# Designing a minibinder against a Pseudoclavibacter transcriptional regulator

An arginine in one helix of the target stands out at this site, surrounded by acidic and hydrophobic side chains from a 94-residue minibinder. The target is a transcriptional regulator from Pseudoclavibacter, or possibly one domain of it. All structures and changes in binding described here come from calculation, not experiment.

Target sequence: MTTATTSRLEVMNRLGRAMADPSRSRILMRLLDGPDYPARLASDLGLTRQNVSNHLTCLRDCGIVVGTPEGRQTRYEIADPHLTQSLTTLVGVVLAVDEAAPCQDTSCPVPGCCEPGS

Starting binder: SKKEIEKLLEQFLAAYDKGASEKEILQALRKALRAVDNMELESEEDEEFLEEIMYEADDVFFMLVEKNPKLANRIDALIEAADAKFKKKKKARQ

Backbone model:
């Protein structure tokens, strides 16, 4: 097992990339409620098995979740209690966005930033 | 019946556990899913039973997807077809 110190900037960037995908964010939000299993995640969230597998692999390889083998299942959970606490707080944030005024800045480098919610 | 479905699922899982040929594993899965497709949903308990059966089949997909993607994809296709029929039956019962 190799542990490497990841810079604060890299942690921030990894978390940003992890949350940029709506399906991956739904998986993360589900795991805030406790550990879960890939088959249940796929069923409960209406995601394909391939989609869930790809997202869990991404989250695991980035150090955000850990998987613990349990027979034919793997139990996934958020790796760090600090992250669980931070994400729980983050999901309560209200962004000051005027949904009736579409974003007009085509030069914005953030994918999907100007798209309406809902 | 539920007992028949459980028996067929266990035969599928046993074929996977012992490393049977891909043909044998897929045939065992087809038999189990055919029995699932034939079951009438008469109660919430029947729905919960079939959900658990489908979760167990899904577990094999998740075990294989990194090691043997071709077999995993074939298993996924069979499960997806059964899932679609199951969801249709659930919706019709409501």
């Amino acid at each position: 097992m190799t542990t490497a110190t990841t810079s604060r900037l890299e942690v921030m960037n990894r978390l940003g990339r992890a949350m940029a995908d709506p399906s991956r964010s739904r998986i993360l939000m589900r795991l805030l409620d406790g550990p879960d299993y890939p088959a249940r995640l796929a069923s409960d969230l209406g995601l394909t098995r391939q989609n869930v597998s790809n997202h869990l692999t991404c989250l695991r390889d980035c150090g955000i979740v850990v998987g613990t083998p349990e027979g034919r299942q793997t139990r996934y959970e958020i790796a760090d209690p600090h992250l669980t606490q931070s994400l729980t707080t983050l999901v309560g944030v209200v962004l000051a966005v005027d949904e009736a005024a579409p974003c007009q800045d085509t030069s914005c480098p953030v994918p999907g930033c100007c798209e309406p919610g809902s | 019946s539920k007992k028949e479905i459980e028996k067929l699922l266990e035969q599928f899982l046993a074929a996977y556990d012992k490393g049977a040929s891909e043909k044998e594993i897929l045939q065992a899965l087809r038999k189990a899913l055919r029995a699932v497709d034939n079951m009438e949903l008469e109660s919430e308990e029947d729905e919960e039973f079939l959900e658990e059966i489908m979760y167990e089949a899904d577990d094999v997909f998740f075990m294989l997807v990194e090691k043997n993607p071709k077999l995993a994809n074939r298993i996924d296709a069979l499960i997806e077809a059964a899932d679609a029929k199951f969801k249709k039956k659930k919706k019709a019962r409501q």

That residue is target Arg49, which the binder meets with helices 3 and 4. Binder helix 3 also reaches across the neighboring helical surface, while helix 1 faces Arg72 in a target loop. Each variant is made from, and compared with, the best design so far, called the parent.

## Variant 1

What does E66N do in binder helix 3?

Result: Predicted binding is weaker. Glu66 forms a salt bridge with target Arg60 and a hydrogen bond with Thr57, whereas the shorter, neutral asparagine only grazes Thr57. Binder Phe62 also loses touch with target Val52. Charge and reach probably both matter here.

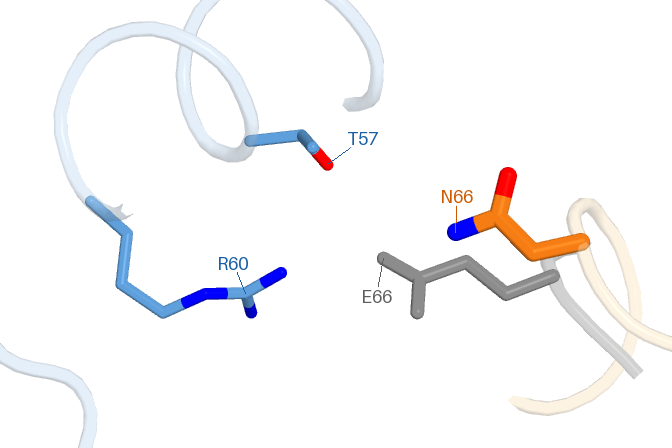
E66N near Thr57 and Arg60, with the old side chain gray, the new one orange and target residues blue. Here and below, any dashes link polar atoms that lie close in one sampled model; some don't hold up in repeat predictions, and the text doesn't count them.

## Variant 2

How does Y55F+F61Q+D76E fare, across helices 3 and 4?

Result: The calculation strongly disfavors it and finds no reliable binding pose. In the parent, Tyr55 rests against target Ala39 and Ser43, Phe61 covers Arg49 and Gln50, and Asp76 pairs with Arg49. The edits remove a hydroxyl, remove a ring and lengthen an acid, and their effects cannot be separated.

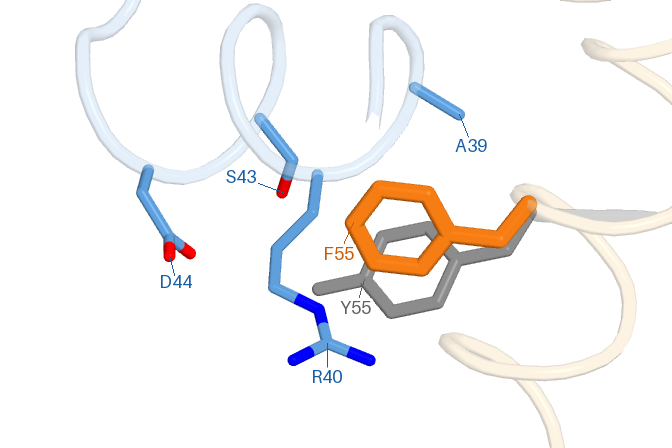
Y55F laid onto the parent's pose, near target Ala39, Arg40, Ser43 and Asp44.

## Variant 3

What follows from D17H in helix 1?

Result: The variant is far less likely to bind, by the model, which cannot place it with confidence. Asp17 makes a salt bridge with target Arg72. Histidine carries no negative charge, so losing that pairing is the likely cause.

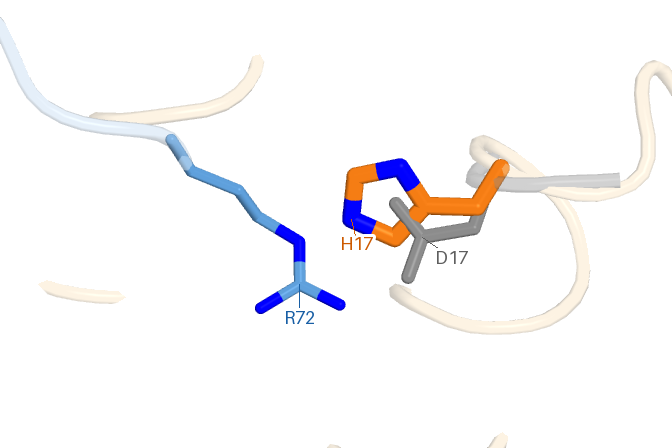
D17H laid onto the parent's pose, beside target Arg72.

## Variant 4

What is the effect of D17K+F61L+F62R?

Result: It is predicted to be severely damaging, with no dependable pose. Lys17 puts a positive charge where an acid meets target Arg72, and Leu61 removes the ring beside Arg49 and Gln50. Binder Arg62 replaces a ring nestled among target Pro38, Ala39, Arg49, Val52 and Ser53. Any of these could contribute.

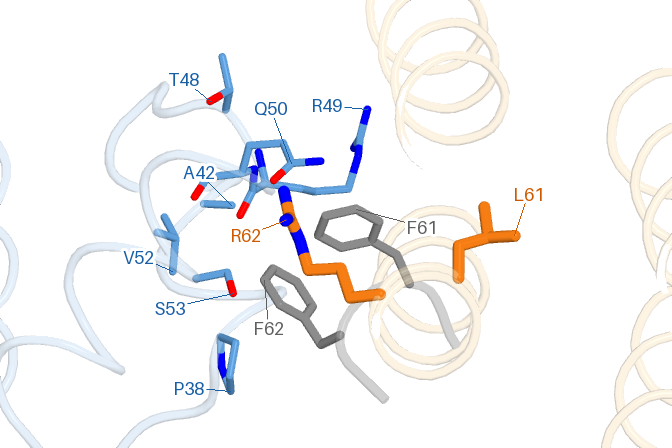
F62R and F61L laid onto the parent's pose, near target Pro38, Arg49, Gln50, Val52 and Ser53.

## Variant 5

How does L13Y, in helix 1, compare with the parent?

Result: This edit is expected to enhance affinity. Both side chains lie against target Arg72, but an aromatic ring may offer its flat, charged group a better surface.

Elsewhere, binder Asp59 gains a hydrogen bond to target Gln73, and Asp76 gains a backbone hydrogen bond with Arg49. Binder Tyr55, Glu66 and Asp83 lose their links to target Ser43, Thr57 and Arg49, respectively. The L13Y design becomes the parent.

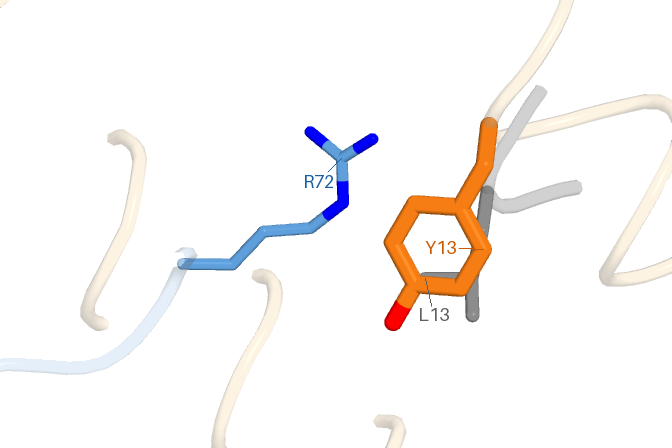
L13Y beside target Arg72.

## Variant 6

What happens with S1G, at the binder's N-terminus?

Result: The edit is predicted to be tolerated, with essentially no change. Neither serine nor glycine makes lasting contact with the target, which fits that outcome. Ser1 is retained.

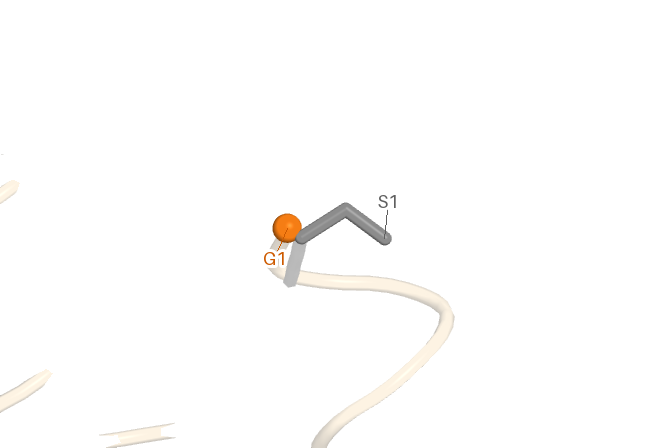
S1G, with no target residue close enough to draw.

## Variant 7

What does the model make of Y55I+F61Y+K70R?

Result: Predicted binding is much weaker. Ile55 only brushes target Ala39 and Arg40, which Tyr55 leans against in this parent. Tyr61 keeps contact with Arg49 but not Gln50, and binder Asn73 loses its hydrogen bond to Gln50. Position 70, in helix 4, has no persistent target contact with either side chain. This variant cannot assign the loss to one edit.

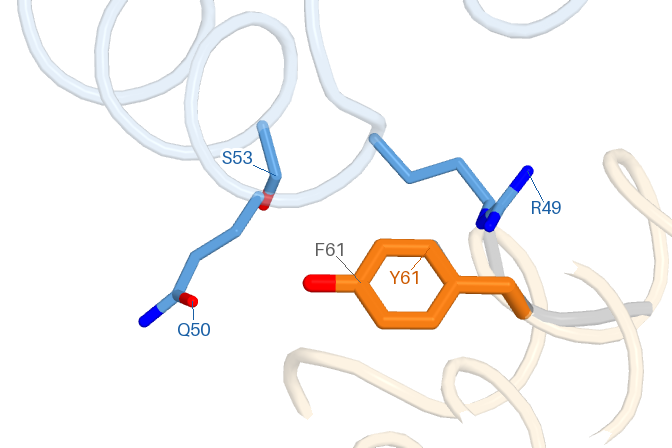
F61Y near target Arg49, Gln50 and Ser53.

## Variant 8

How does M63I+E66Y+E80R turn out?

Result: A large reduction in affinity is expected, and no convincing pose emerges. Branched isoleucine replaces the flexible methionine touching target Arg72, tyrosine removes the acid paired with Arg60, and binder Arg80 brings positive charge near target Arg49. The loss at position 66 echoes variant 1, though all the edits may play a part.

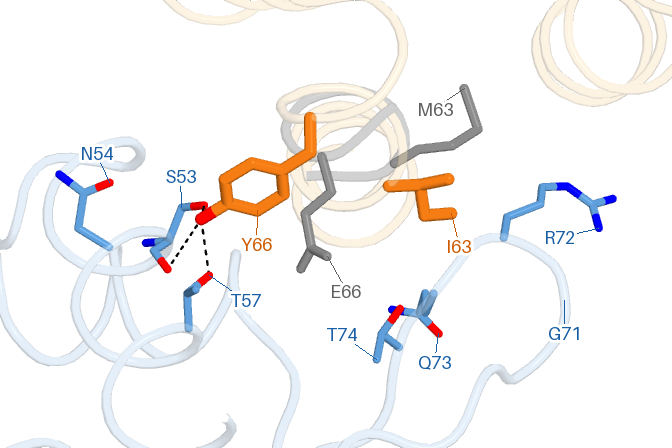
E66Y and M63I near target Ser53, Thr57, Arg72 and Gln73.

## Variant 9

What does F61Y do by itself?

Result: It is disfavored by the calculation. Tyrosine touches target Arg49 and Gln50 just as phenylalanine does, so the contacts offer no explanation. The added hydroxyl may be awkward to accommodate, and it could account for part of the loss in variant 7.

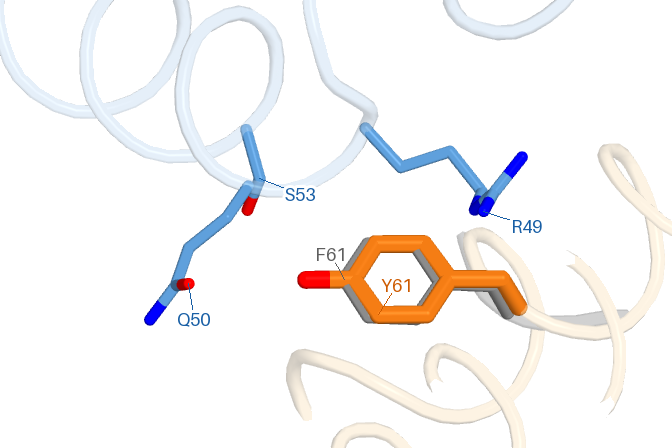
F61Y with target Arg49, Gln50 and Ser53.

## Variant 10

What comes of A32L in helix 2?

Result: The edit is expected to reduce affinity. Neither residue engages the target, but binder Val65 loses contact with target Ser53. The larger side chain may act indirectly, by nudging the binder's helices.

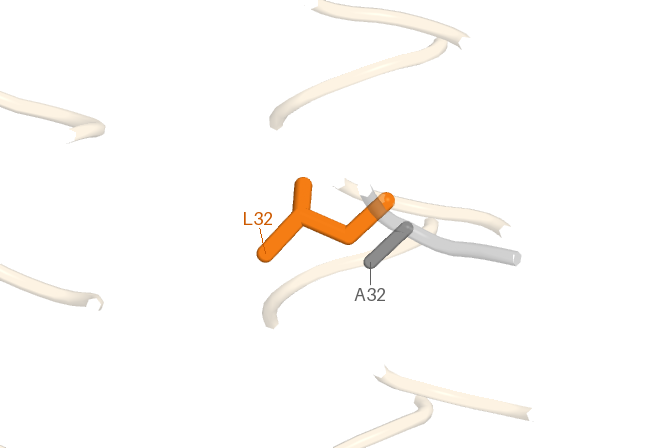
A32L, with no target residue near enough to show.

## Variant 11

How does D58E, in helix 3, affect the design?

Result: It is predicted to be highly damaging. Glu58 keeps the salt bridge with target Arg49 and also touches Ala39, while binder Glu66 regains its hydrogen bond to Thr57. However, binder Asp76 loses its backbone hydrogen bond with Arg49. The longer acid may disturb the arrangement around that arginine even though the charge is unchanged.

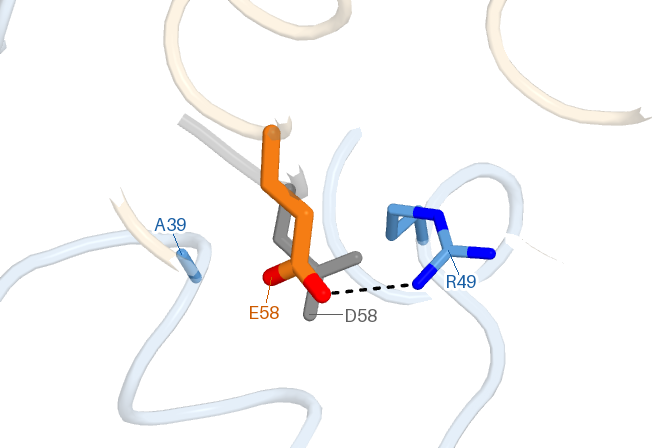
D58E beside target Ala39 and Arg49.

## Variant 12

What is the outcome of D17F+D59Q+E80R?

Result: By the model, binding becomes much less likely. Phe17 gives up the salt bridge and scarcely reaches target Arg72, although binder Glu56 now pairs with that arginine. Gln59 preserves the hydrogen bond to target Gln73, and position 80 remains marginal to Arg49. Variant 3 makes position 17 a suspect, but the edits together also remove considerable negative charge opposite an arginine-rich site.

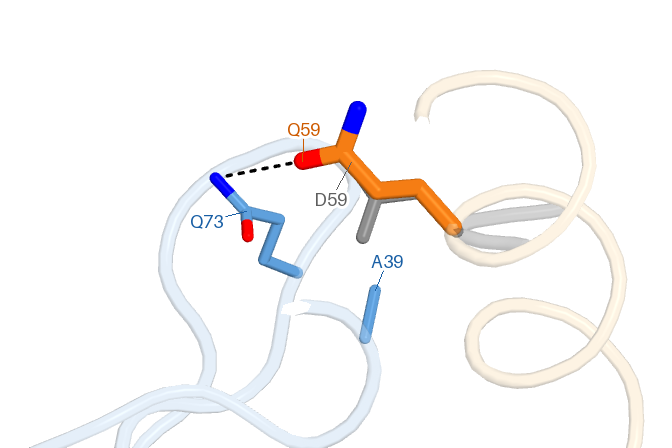
D59Q near target Ala39 and Gln73.

## Variant 13

What does D76A do in helix 4?

Result: Weaker binding is predicted. Alanine still touches target Arg49, but the salt bridge and backbone hydrogen bond are gone. Binder Val65, Asn73 and Ile79 also lose contact with target Ser53, Gln50 and Arg49, respectively. New links from binder Glu52 to target Arg40 and from Tyr55 to Ser43 apparently do not compensate.

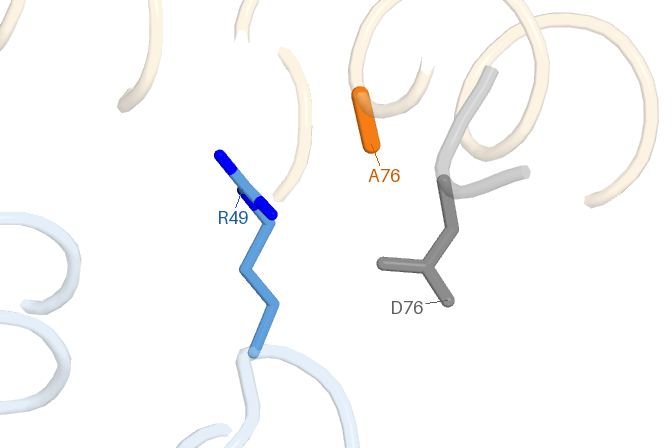
D76A beside target Arg49.

## Variant 14

How does Y55T+D59N+F61V fare in helix 3?

Result: The calculation heavily disfavors this combination and yields no trustworthy pose. Small, branched side chains replace the rings that cover target Ala39 and Arg40 (position 55) and Arg49 and Gln50 (position 61). Asn59 removes the charge beside target Gln73. Lost packing is a plausible cause, but no edit is isolated.

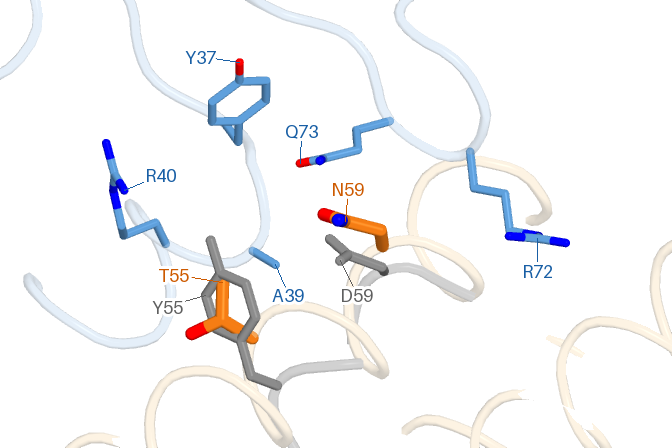
D59N and Y55T near target Ala39, Arg40, Arg72 and Gln73.

## Variant 15

What follows from D17Q?

Result: Predicted binding is far weaker, and the model settles on no credible pose. Glutamine can form hydrogen bonds but cannot reproduce the salt bridge from Asp17 to target Arg72. Together with D17H, this suggests that polarity without negative charge is insufficient here.

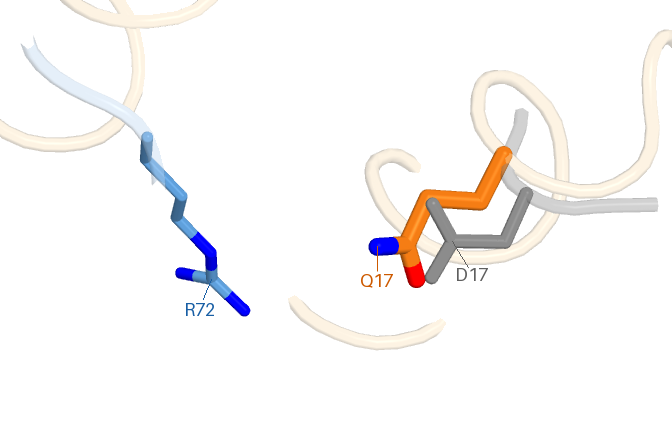
D17Q beside target Arg72.

## Variant 16

What is the effect of Y13D?

Result: The edit is expected to reduce affinity sharply. Asp13 forms a salt bridge with target Arg72 in place of the ring's contact. Meanwhile, binder Val65 parts from target Ser53, and Asp76 loses its backbone hydrogen bond with Arg49. With Asp17 already supplying a charge partner, position 13 seems more useful as a broad packing surface.

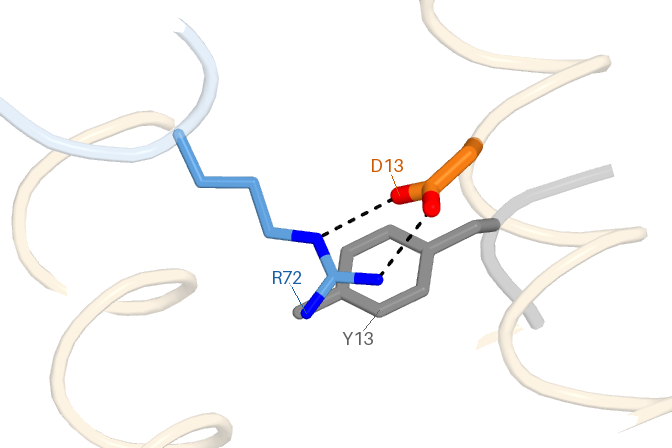
Y13D beside target Arg72.

## Variant 17

What happens with F62T, in helix 3?

Result: This variant is much less likely to bind, by the model, and its placement is uncertain. Phe62 fills the space among target Pro38, Ala39, Arg49, Val52 and Ser53. Threonine is probably too small and polar to cover this partly hydrophobic patch.

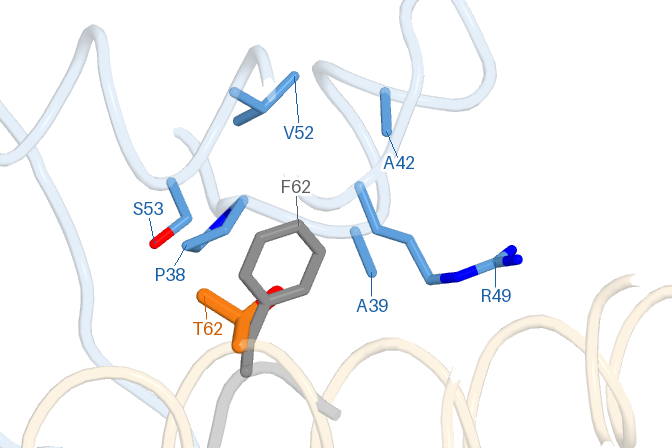
F62T laid onto the parent's pose, among target Pro38, Ala39, Arg49, Val52 and Ser53.

## Variant 18

How does I79V, in helix 4, compare?

Result: It is predicted to be very damaging. Valine, one carbon smaller, still lies against target Arg49, so the contacts do not explain the size of the loss. A looser fit against the arginine or within the binder is possible.

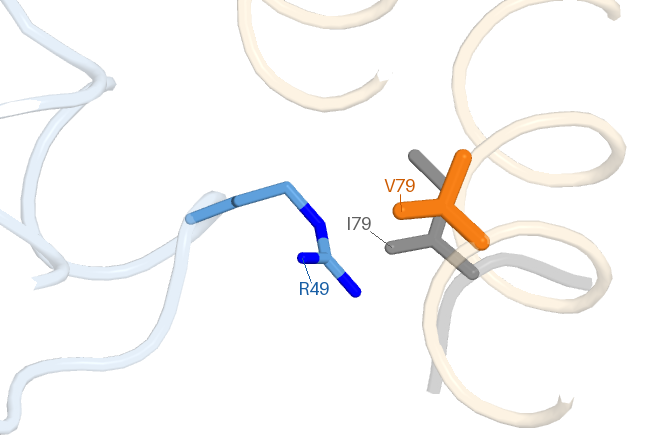
I79V beside target Arg49.

## Variant 19

What does L41I+E51K+Y55I do?

Result: Predicted binding is stronger. Ile55 sits against target Ala39 and Arg40, as tyrosine does, and also reaches Ser43. Lys51, in helix 3, lightly touches Ser43, while loop position 41 stays clear of the target. Binder Glu52 gains a salt bridge with target Arg40, and Val65 loses contact with Ser53.

No single edit can take the credit. Y55I also appears in the disfavored variant 7, so its value may depend on the accompanying edits. All three are carried forward.

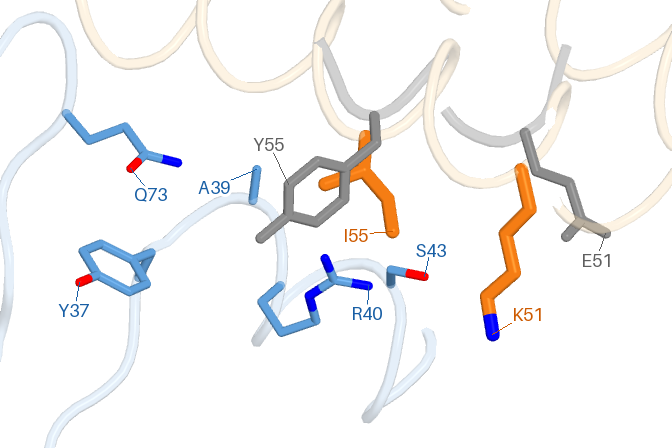
Y55I and E51K near target Ala39, Arg40 and Ser43.

## The final design and the target's preferences

The best design carries L13Y+L41I+E51K+Y55I. Its predicted binding is much stronger than that of the starting binder, and its interface is modelled with confidence.

Final binder: SKKEIEKLLEQFYAAYDKGASEKEILQALRKALRAVDNMEIESEEDEEFLKEIMIEADDVFFMLVEKNPKLANRIDALIEAADAKFKKKKKARQ

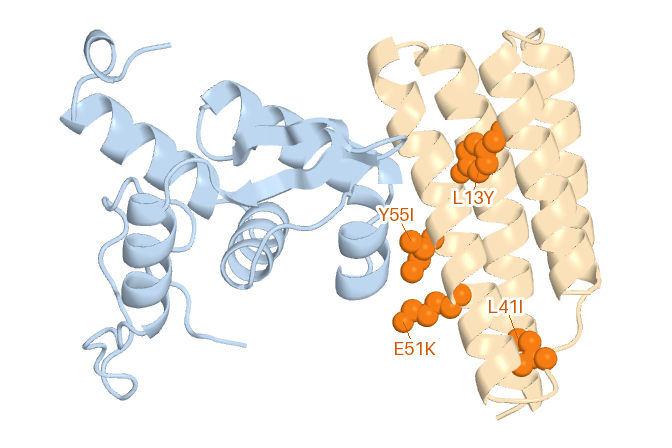
The final complex, with the target pale blue, the binder pale orange and side chains that differ from the start shown as orange spheres.

The predictions favor meeting this target's arginines with both acids and close packing. Around target Arg49, they prefer aspartate at binder positions 58 and 76, phenylalanine at 61 and isoleucine at 79, with Glu80 adding a salt bridge in the final model. At target Arg72, they favor Asp17 for charge and Tyr13 for its ring, with Met63 alongside. Binder Phe62 supplies a large hydrophobic group near target Pro38 and Val52, and Glu66 supplies an acid for Arg60.

Binder Glu52 at target Arg40, Ile55 near Ala39 and Ser43, and Asp59 at Gln73 complete the interface, though none is tested alone.

The calculations argue against neutralizing binder positions 17, 66 or 76, shrinking 62 or 79, lengthening the acid at 58, adding a hydroxyl at 61 or enlarging 32. They also disfavor trading the ring at 13 for an acid, even though that creates a salt bridge.